# Substitutions in an antibody Fv against a SpoOB helical domain

The target is the SpoOB alpha-helical domain-containing protein from Thermoanaerobacteraceae.

Target sequence: MVSDVELLVDYIKRSRHELLNDLQLVLGYAQLGKLEKVIESLHITIDHLNRERDIFNSENAQEIIKKLLKE

Starting Fv, with heavy and light chains each numbered sequentially: VH: QVQLVQSGAEVKKPGASVKVSCKASGYTFTYFNIHWVRQAPGQGLEWMGYIDPELGITKYHQNFKDRVTMTRDTSISTAYMELSRLRSDDTAVYYCARFHSPDPRGPVNSYWGQGTTVTVSS VL: DIVMSQSPSSLSASVGDRVTITCKSSQSLYFPAPNEDLLAWYQQKPGKSPKLLIYWASNRASGVPDRFSGSGSGTDFTLTISSLQPEDFATYYCQQEYGDDTFGQGTKLEIK

Structure prediction before any mutation:
Amino acid sequence: MVSDVELLVDYIKRSRHELLNDLQLVLGYAQLGKLEKVIESLHITIDHLNRERDIFNSENAQEIIKKLLKE
Amino acid sequence: QVQLVQSGAEVKKPGASVKVSCKASGYTFTYFNIHWVRQAPGQGLEWMGYIDPELGITKYHQNFKDRVTMTRDTSISTAYMELSRLRSDDTAVYYCARFHSPDPRGPVNSYWGQGTTVTVSS
Amino acid sequence: DIVMSQSPSSLSASVGDRVTITCKSSQSLYFPAPNEDLLAWYQQKPGKSPKLLIYWASNRASGVPDRFSGSGSGTDFTLTISSLQPEDFATYYCQQEYGDDTFGQGTKLEIK
Repeated sequence: MVSDVELLVDYIKRSRHELLNDLQLVLGYAQLGKLEKVIESLHITIDHLNRERDIFNSENAQEIIKKLLKE
Repeated sequence: QVQLVQSGAEVKKPGASVKVSCKASGYTFTYFNIHWVRQAPGQGLEWMGYIDPELGITKYHQNFKDRVTMTRDTSISTAYMELSRLRSDDTAVYYCARFHSPDPRGPVNSYWGQGTTVTVSS
Repeated sequence: DIVMSQSPSSLSASVGDRVTITCKSSQSLYFPAPNEDLLAWYQQKPGKSPKLLIYWASNRASGVPDRFSGSGSGTDFTLTISSLQPEDFATYYCQQEYGDDTFGQGTKLEIK
């Protein structure tokens, strides 16, 4: 049985891992000097953070859990 | 339903210029570079350069640096490639493309226009 | 500039054959972040735009059949078609993404 707290913790762990991967890619392209790829990967990273912000801007925890369960 | 739609075929004389358009739809135009690739009849793919649509930053392959200009109009989600001082060996199909993106979570693909045939003959 | 060399220039094979195409770069295409070789493979049929098959040396693009696989690292890369189908008749290109985004000269695959 997966509790709401376990669901939130699992989401946060996954989200942190994905963000780290995104930023490592941005850094790699910067080290290669590929500015165009830095810009593309930053846009993707920002979109990812904006979607997460929209989920967590919900009015209460119950609504946040509901949105996470749809994922 | 990312789509890149290019302008129609062109016939030019040596010494002229050609400007090819590439209209993007189905995604946020300013987020992804537009690359230009050409292919002479019976030959391979030749990368020409790219434009970053947000900042207008370009990079050109050395073979085209003195003759190519890449621009965009973000208000109509359209990229342009202009090649000047045309010669007969510029006869080719010209493609615009969005290469694969660095998003490991989404579907990974490239997206190409249908190609624009440019014929340079006297 | 990074020079990309493909071999063979052309080949003929029968439906069901295992086919390999090689691509060699003049310098390593590996970079520690993303810990990948920055090499792609494309398929192009006559009169059509190129189609991405493989990115970062070994990852299949969306919708690409699993008979297509990429392997290799550093300077030496291979595209393998494990069981050739009639629709695989095409020209194949590798592309380096380490420096510019330049292509190999192509390998034309003809079906006997």

All structures and effects described here are computed predictions, not measurements.

## Heavy p.Glu54Tyr/p.Ser101His

What does heavy p.Glu54Tyr/p.Ser101His do to the starting design? Predicted binding is stronger, and this variant becomes the parent. In CDR-H2, Tyr54 trades glutamate's hydrogen bond to target His43 for packing against His43 and Ile39. In CDR-H3, Ser101 only grazes the target, whereas His101 rests against its Ser41 and Ile44. The rings probably cover the helix better, though neither can be credited alone.

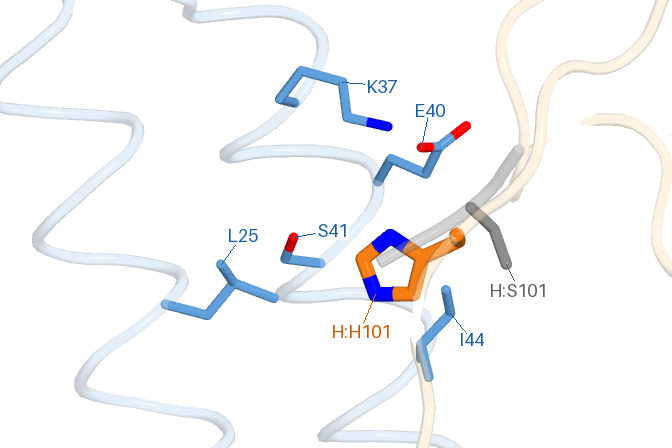
Heavy p.Ser101His, with the old side chain gray, the new one orange and target residues, including Ser41 and Ile44, blue. Each close-up shows one of several predicted models, with close polar atoms joined by dashes; the text counts only contacts that most of the models share.

## Light p.Glu97Gln/p.Gly99Ser

How does light p.Glu97Gln/p.Gly99Ser fare? Predicted binding is far weaker, so the parent stays. Both original CDR-L3 residues hydrogen-bond through their backbones to target Lys34. The variant cannot be placed reliably on the target; one possibility is that the loop needs glycine's conformational freedom.

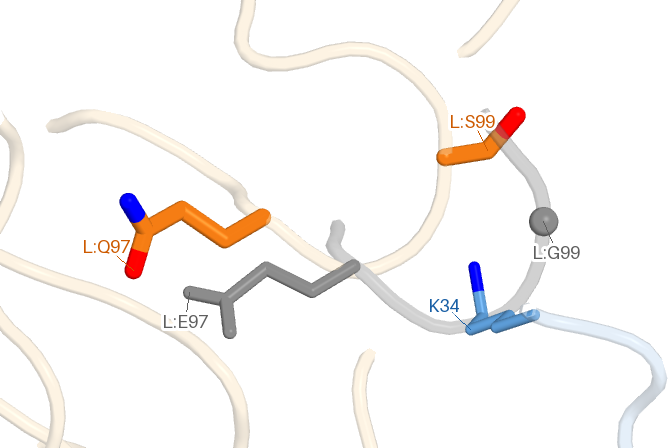
Light p.Glu97Gln/p.Gly99Ser beside target Lys34.

## Heavy p.Phe32Leu

What follows from heavy p.Phe32Leu in CDR-H1? It is predicted to weaken binding greatly and is dropped. Phe32 lies against target Glu40 and Ile44, and no dependable complex emerges with leucine. Hydrophobicity alone seems insufficient here.

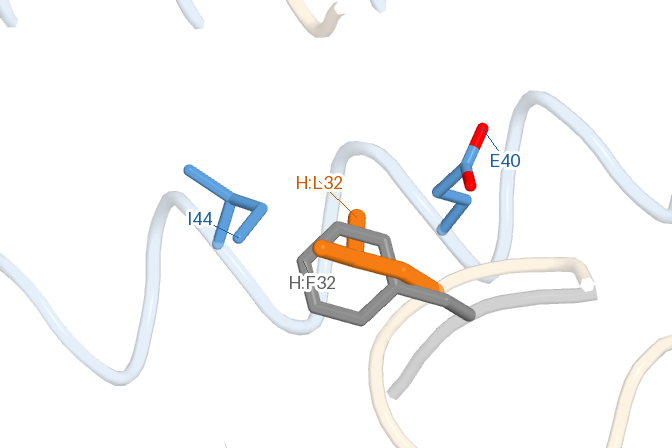
Heavy p.Phe32Leu with target Glu40 and Ile44.

## Light p.Phe31Val/p.Asp100Tyr

How does light p.Phe31Val/p.Asp100Tyr compare with the parent? Predicted binding is weaker, and the parent stands. Phe31 in CDR-L1 spans target Gly28, Gln31 and Leu32, while valine reaches only Leu32. Light Asp100 brushes target Lys34, and its replacement finds no lasting contact. Losing the ring over the surface that Gly28 leaves open is a plausible cause, but the substitutions are not separated.

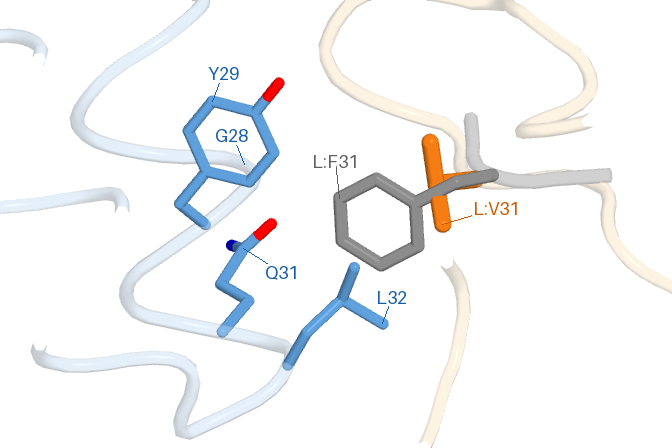
Light p.Phe31Val near target Gly28, Gln31 and Leu32.

## Heavy p.Phe32Lys

What happens when heavy p.Phe32Lys introduces a positive charge near target Glu40? Predicted binding is much weaker, and phenylalanine stays. Lysine could in principle pair with glutamate, but the variant has no trustworthy bound arrangement. A flexible, charged chain probably cannot replace the ring against target Glu40 and Ile44.

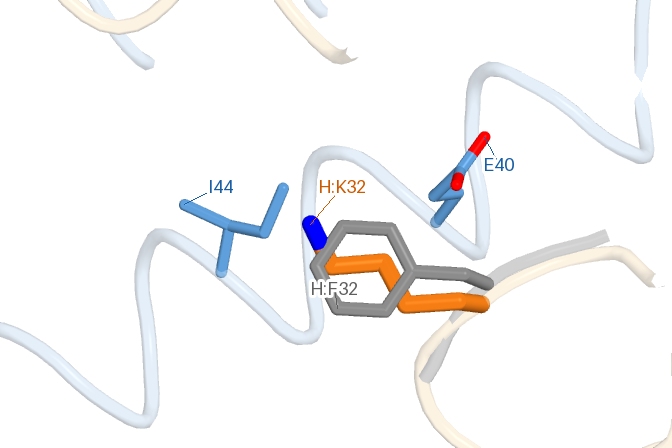
Heavy p.Phe32Lys with target Glu40 and Ile44.

## Heavy p.Tyr54Met/light p.Phe31Tyr

What is the effect of heavy p.Tyr54Met/light p.Phe31Tyr? The pair is predicted to weaken binding and is set aside. Light Tyr31 keeps the ring's packing and adds a hydrogen bond to target Gln31. Heavy Met54 still meets target His43, but it and heavy Leu55 lose target Ile39. The cost may lie in removing the heavy-chain ring or in accommodating the light-chain hydroxyl.

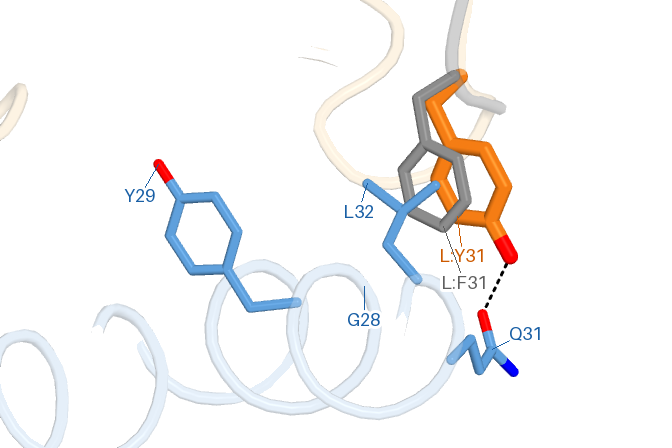
Light p.Phe31Tyr near target Gly28, Gln31 and Leu32.

## Heavy p.Phe32Val/light p.Tyr98Phe

Where does heavy p.Phe32Val/light p.Tyr98Phe lead? Predicted binding is far weaker, leaving the parent in place. There, heavy Phe32 covers target Glu40 and Ile44, and light Tyr98 meets target Leu32; the variant's placement is uncertain. The other results at heavy position 32 make valine the likelier cause, without clearing light Phe98.

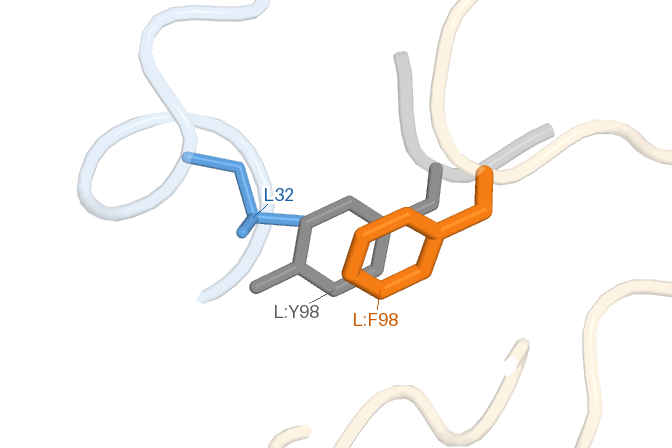
Light p.Tyr98Phe beside target Leu32.

## Light p.Pro34Ala

What does light p.Pro34Ala do in CDR-L1? It is predicted to strengthen binding and is carried forward. Pro34 presses against target Leu25, which alanine only skims. However, light Phe31 now reaches Leu25, and heavy His101 gains a hydrogen bond to target Glu40. Removing proline's backbone constraint may let the loop settle more favorably.

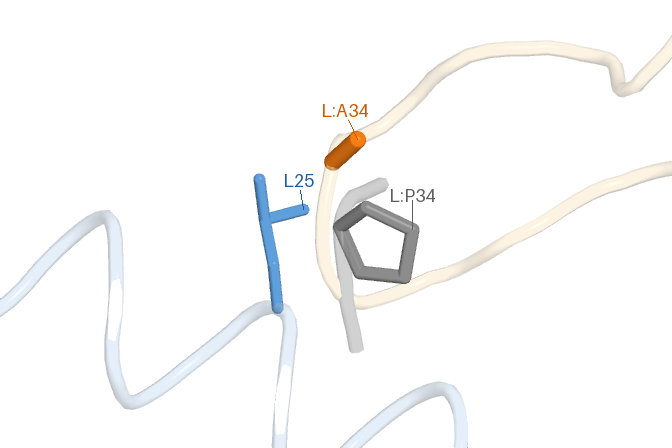
Light p.Pro34Ala beside target Leu25.

## Heavy p.Tyr54Phe

Does removing a hydroxyl through heavy p.Tyr54Phe matter? Predicted binding is about the same, and the parent keeps tyrosine. Phe54 holds target His43 but loses Ile39, while heavy Asn33 gains a hydrogen bond to target Glu40. The hydroxyl appears dispensable.

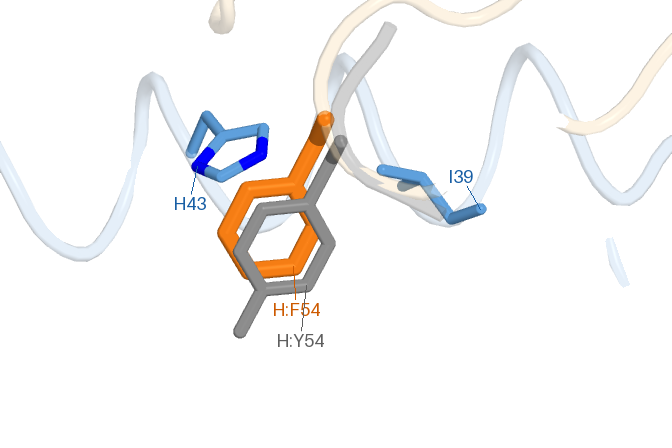
Heavy p.Tyr54Phe with target Ile39 and His43.

## Heavy p.Tyr50His/p.Asp52Tyr

How does heavy p.Tyr50His/p.Asp52Tyr perform in CDR-H2? Predicted binding is weaker, so neither substitution is kept. His50 still touches target Glu36 but lacks tyrosine's hydrogen bond to it. Tyr52 retains contact with target Ile39 and hydrogen-bonds to His43, while heavy Tyr54 and Ile57 lose target His43 and Leu35, respectively. The missing bond, crowding by the new ring, or both could be responsible.

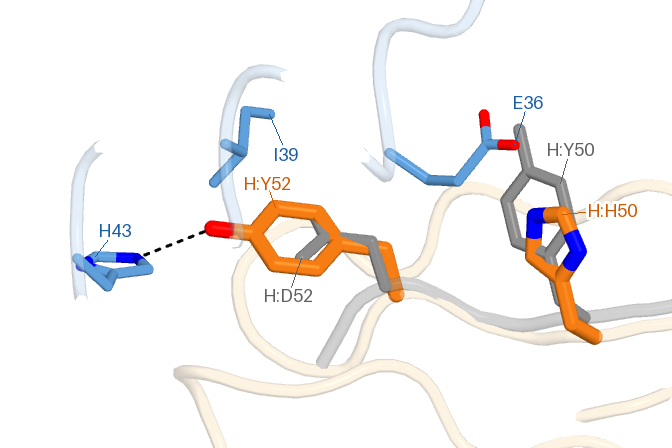
Heavy p.Tyr50His/p.Asp52Tyr with target Glu36, Ile39 and His43.

## Heavy p.Leu55Trp

What comes of the extra bulk in heavy p.Leu55Trp? Predicted binding is essentially unchanged, and leucine stays. Either side chain sits against target Ile39, so the larger ring seems to find nothing more to grip.

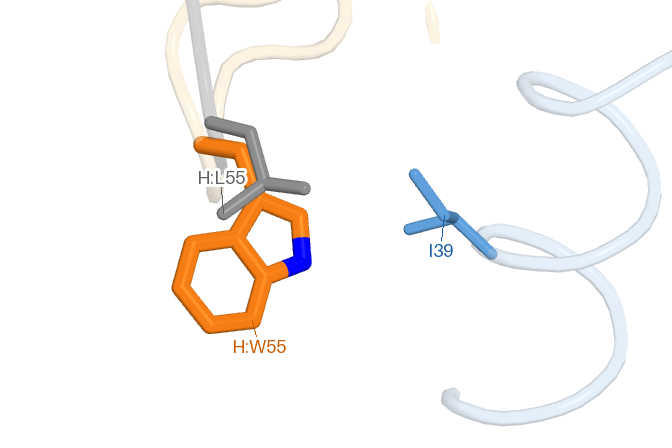
Heavy p.Leu55Trp beside target Ile39.

## Heavy p.Asn33Gln

What if heavy p.Asn33Gln lengthens this CDR-H1 side chain? Predicted binding hardly moves, and the parent is retained. Both amides lie against target Glu36 and hydrogen-bond to its backbone. A backbone hydrogen bond to target Glu40 disappears, perhaps offset by new ones from heavy Thr30 and His100 to target His43 and Lys37, respectively.

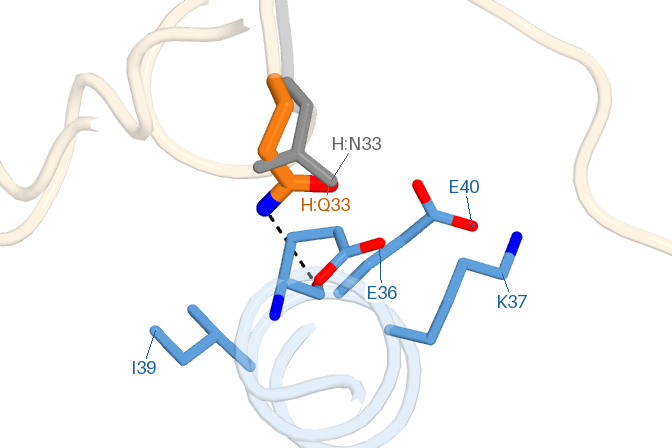
Heavy p.Asn33Gln near target Glu36, Lys37 and Glu40.

## Heavy p.Asn33Ala/p.Asp52Glu

How does heavy p.Asn33Ala/p.Asp52Glu turn out? Predicted binding is stronger, making this variant the parent. Ala33 gives up the hydrogen bond to the backbone of target Glu36, yet still touches that residue and keeps its backbone bond to Glu40. The longer Glu52 reaches target Glu36 as well as Ile39. Heavy His100 and His101 gain contacts with target Lys37, and His101 hydrogen-bonds to target Ser41. Together, the substitutions may seat the heavy loops more closely.

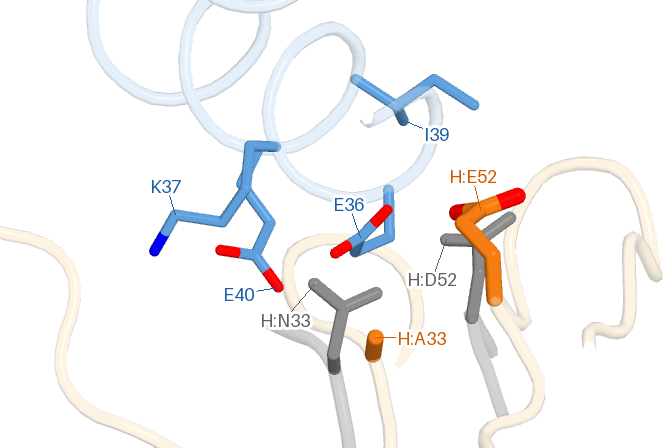
Heavy p.Asn33Ala/p.Asp52Glu with target Glu36, Lys37, Ile39 and Glu40.

## Heavy p.Phe32Tyr/light p.Glu36Lys

What results from heavy p.Phe32Tyr/light p.Glu36Lys? Predicted binding is similar, and the pair is not adopted. Tyr32 preserves the packing against target Glu40 and Ile44, consistent with a need for an aromatic ring. Light position 36 makes no persistent target contact with either charge.

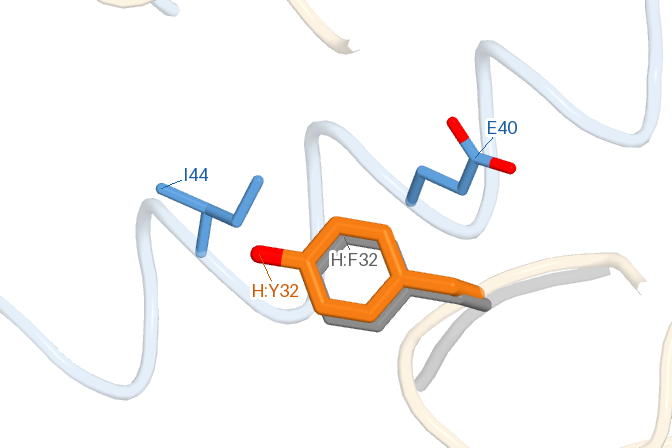
Heavy p.Phe32Tyr with target Glu40 and Ile44.

## Heavy p.Ile57Ser/light p.Ala33Gly

What does trimming side chains with heavy p.Ile57Ser/light p.Ala33Gly do? Predicted binding stays roughly level, and the parent remains. Heavy Ile57 rests on target Leu35 and light Ala33 on target Leu25, whereas their replacements make only glancing contact. That packing apparently contributes little.

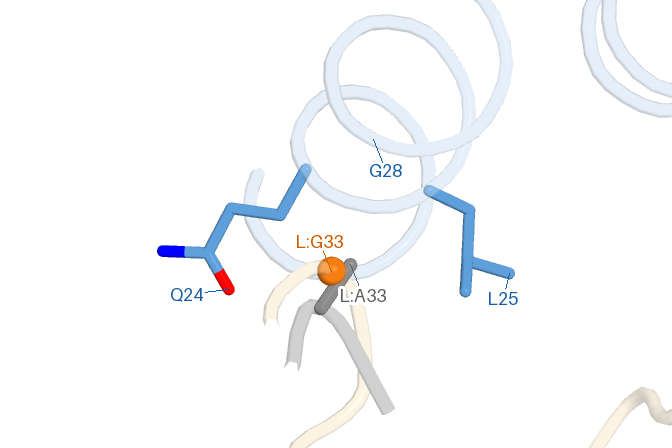
Light p.Ala33Gly near target Gln24, Leu25 and Gly28.

## The resulting design and the target's preferences

The best design combines heavy p.Asn33Ala/p.Asp52Glu/p.Glu54Tyr/p.Ser101His with light p.Pro34Ala. Its predicted binding is far stronger than the starting design's, and its interface is modelled with confidence.

Final sequence: VH: QVQLVQSGAEVKKPGASVKVSCKASGYTFTYFAIHWVRQAPGQGLEWMGYIEPYLGITKYHQNFKDRVTMTRDTSISTAYMELSRLRSDDTAVYYCARFHHPDPRGPVNSYWGQGTTVTVSS VL: DIVMSQSPSSLSASVGDRVTITCKSSQSLYFPAANEDLLAWYQQKPGKSPKLLIYWASNRASGVPDRFSGSGSGTDFTLTISSLQPEDFATYYCQQEYGDDTFGQGTKLEIK

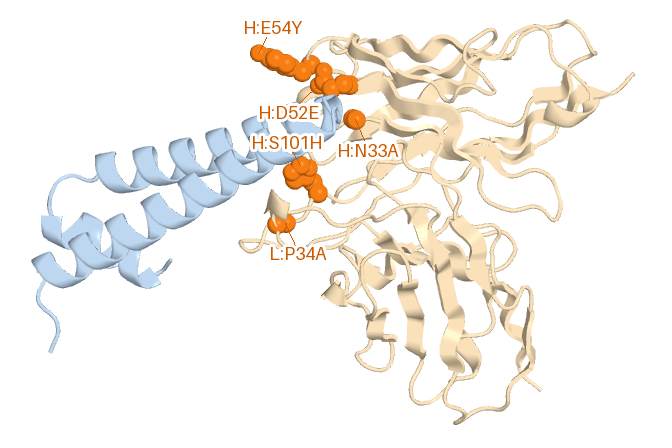
The whole final complex, with the target pale blue, the binder pale orange and side chains that differ from the start as orange spheres.

The predictions favor aromatic rings laid against the target's helices. The clearest case is heavy position 32, where phenylalanine or tyrosine covers target Glu40 and Ile44. Paired substitutions also suggest a ring at heavy 54 against target His43, histidine at heavy 101 against target Ser41 and Ile44, and phenylalanine at light 31 over target Gly28 and Leu32.

Around these rings, the predictions favor alanine over proline at light 34, and a small heavy Ala33 together with Glu52. They also support keeping the hydrogen bond from heavy Tyr50 to target Glu36, and light Glu97 and Gly99, whose backbones hold target Lys34. Heavy positions 55 and 57 appear tolerant. The changes to avoid are chiefly a nonaromatic residue at heavy 32 and disturbance of the light-chain loop around target Lys34.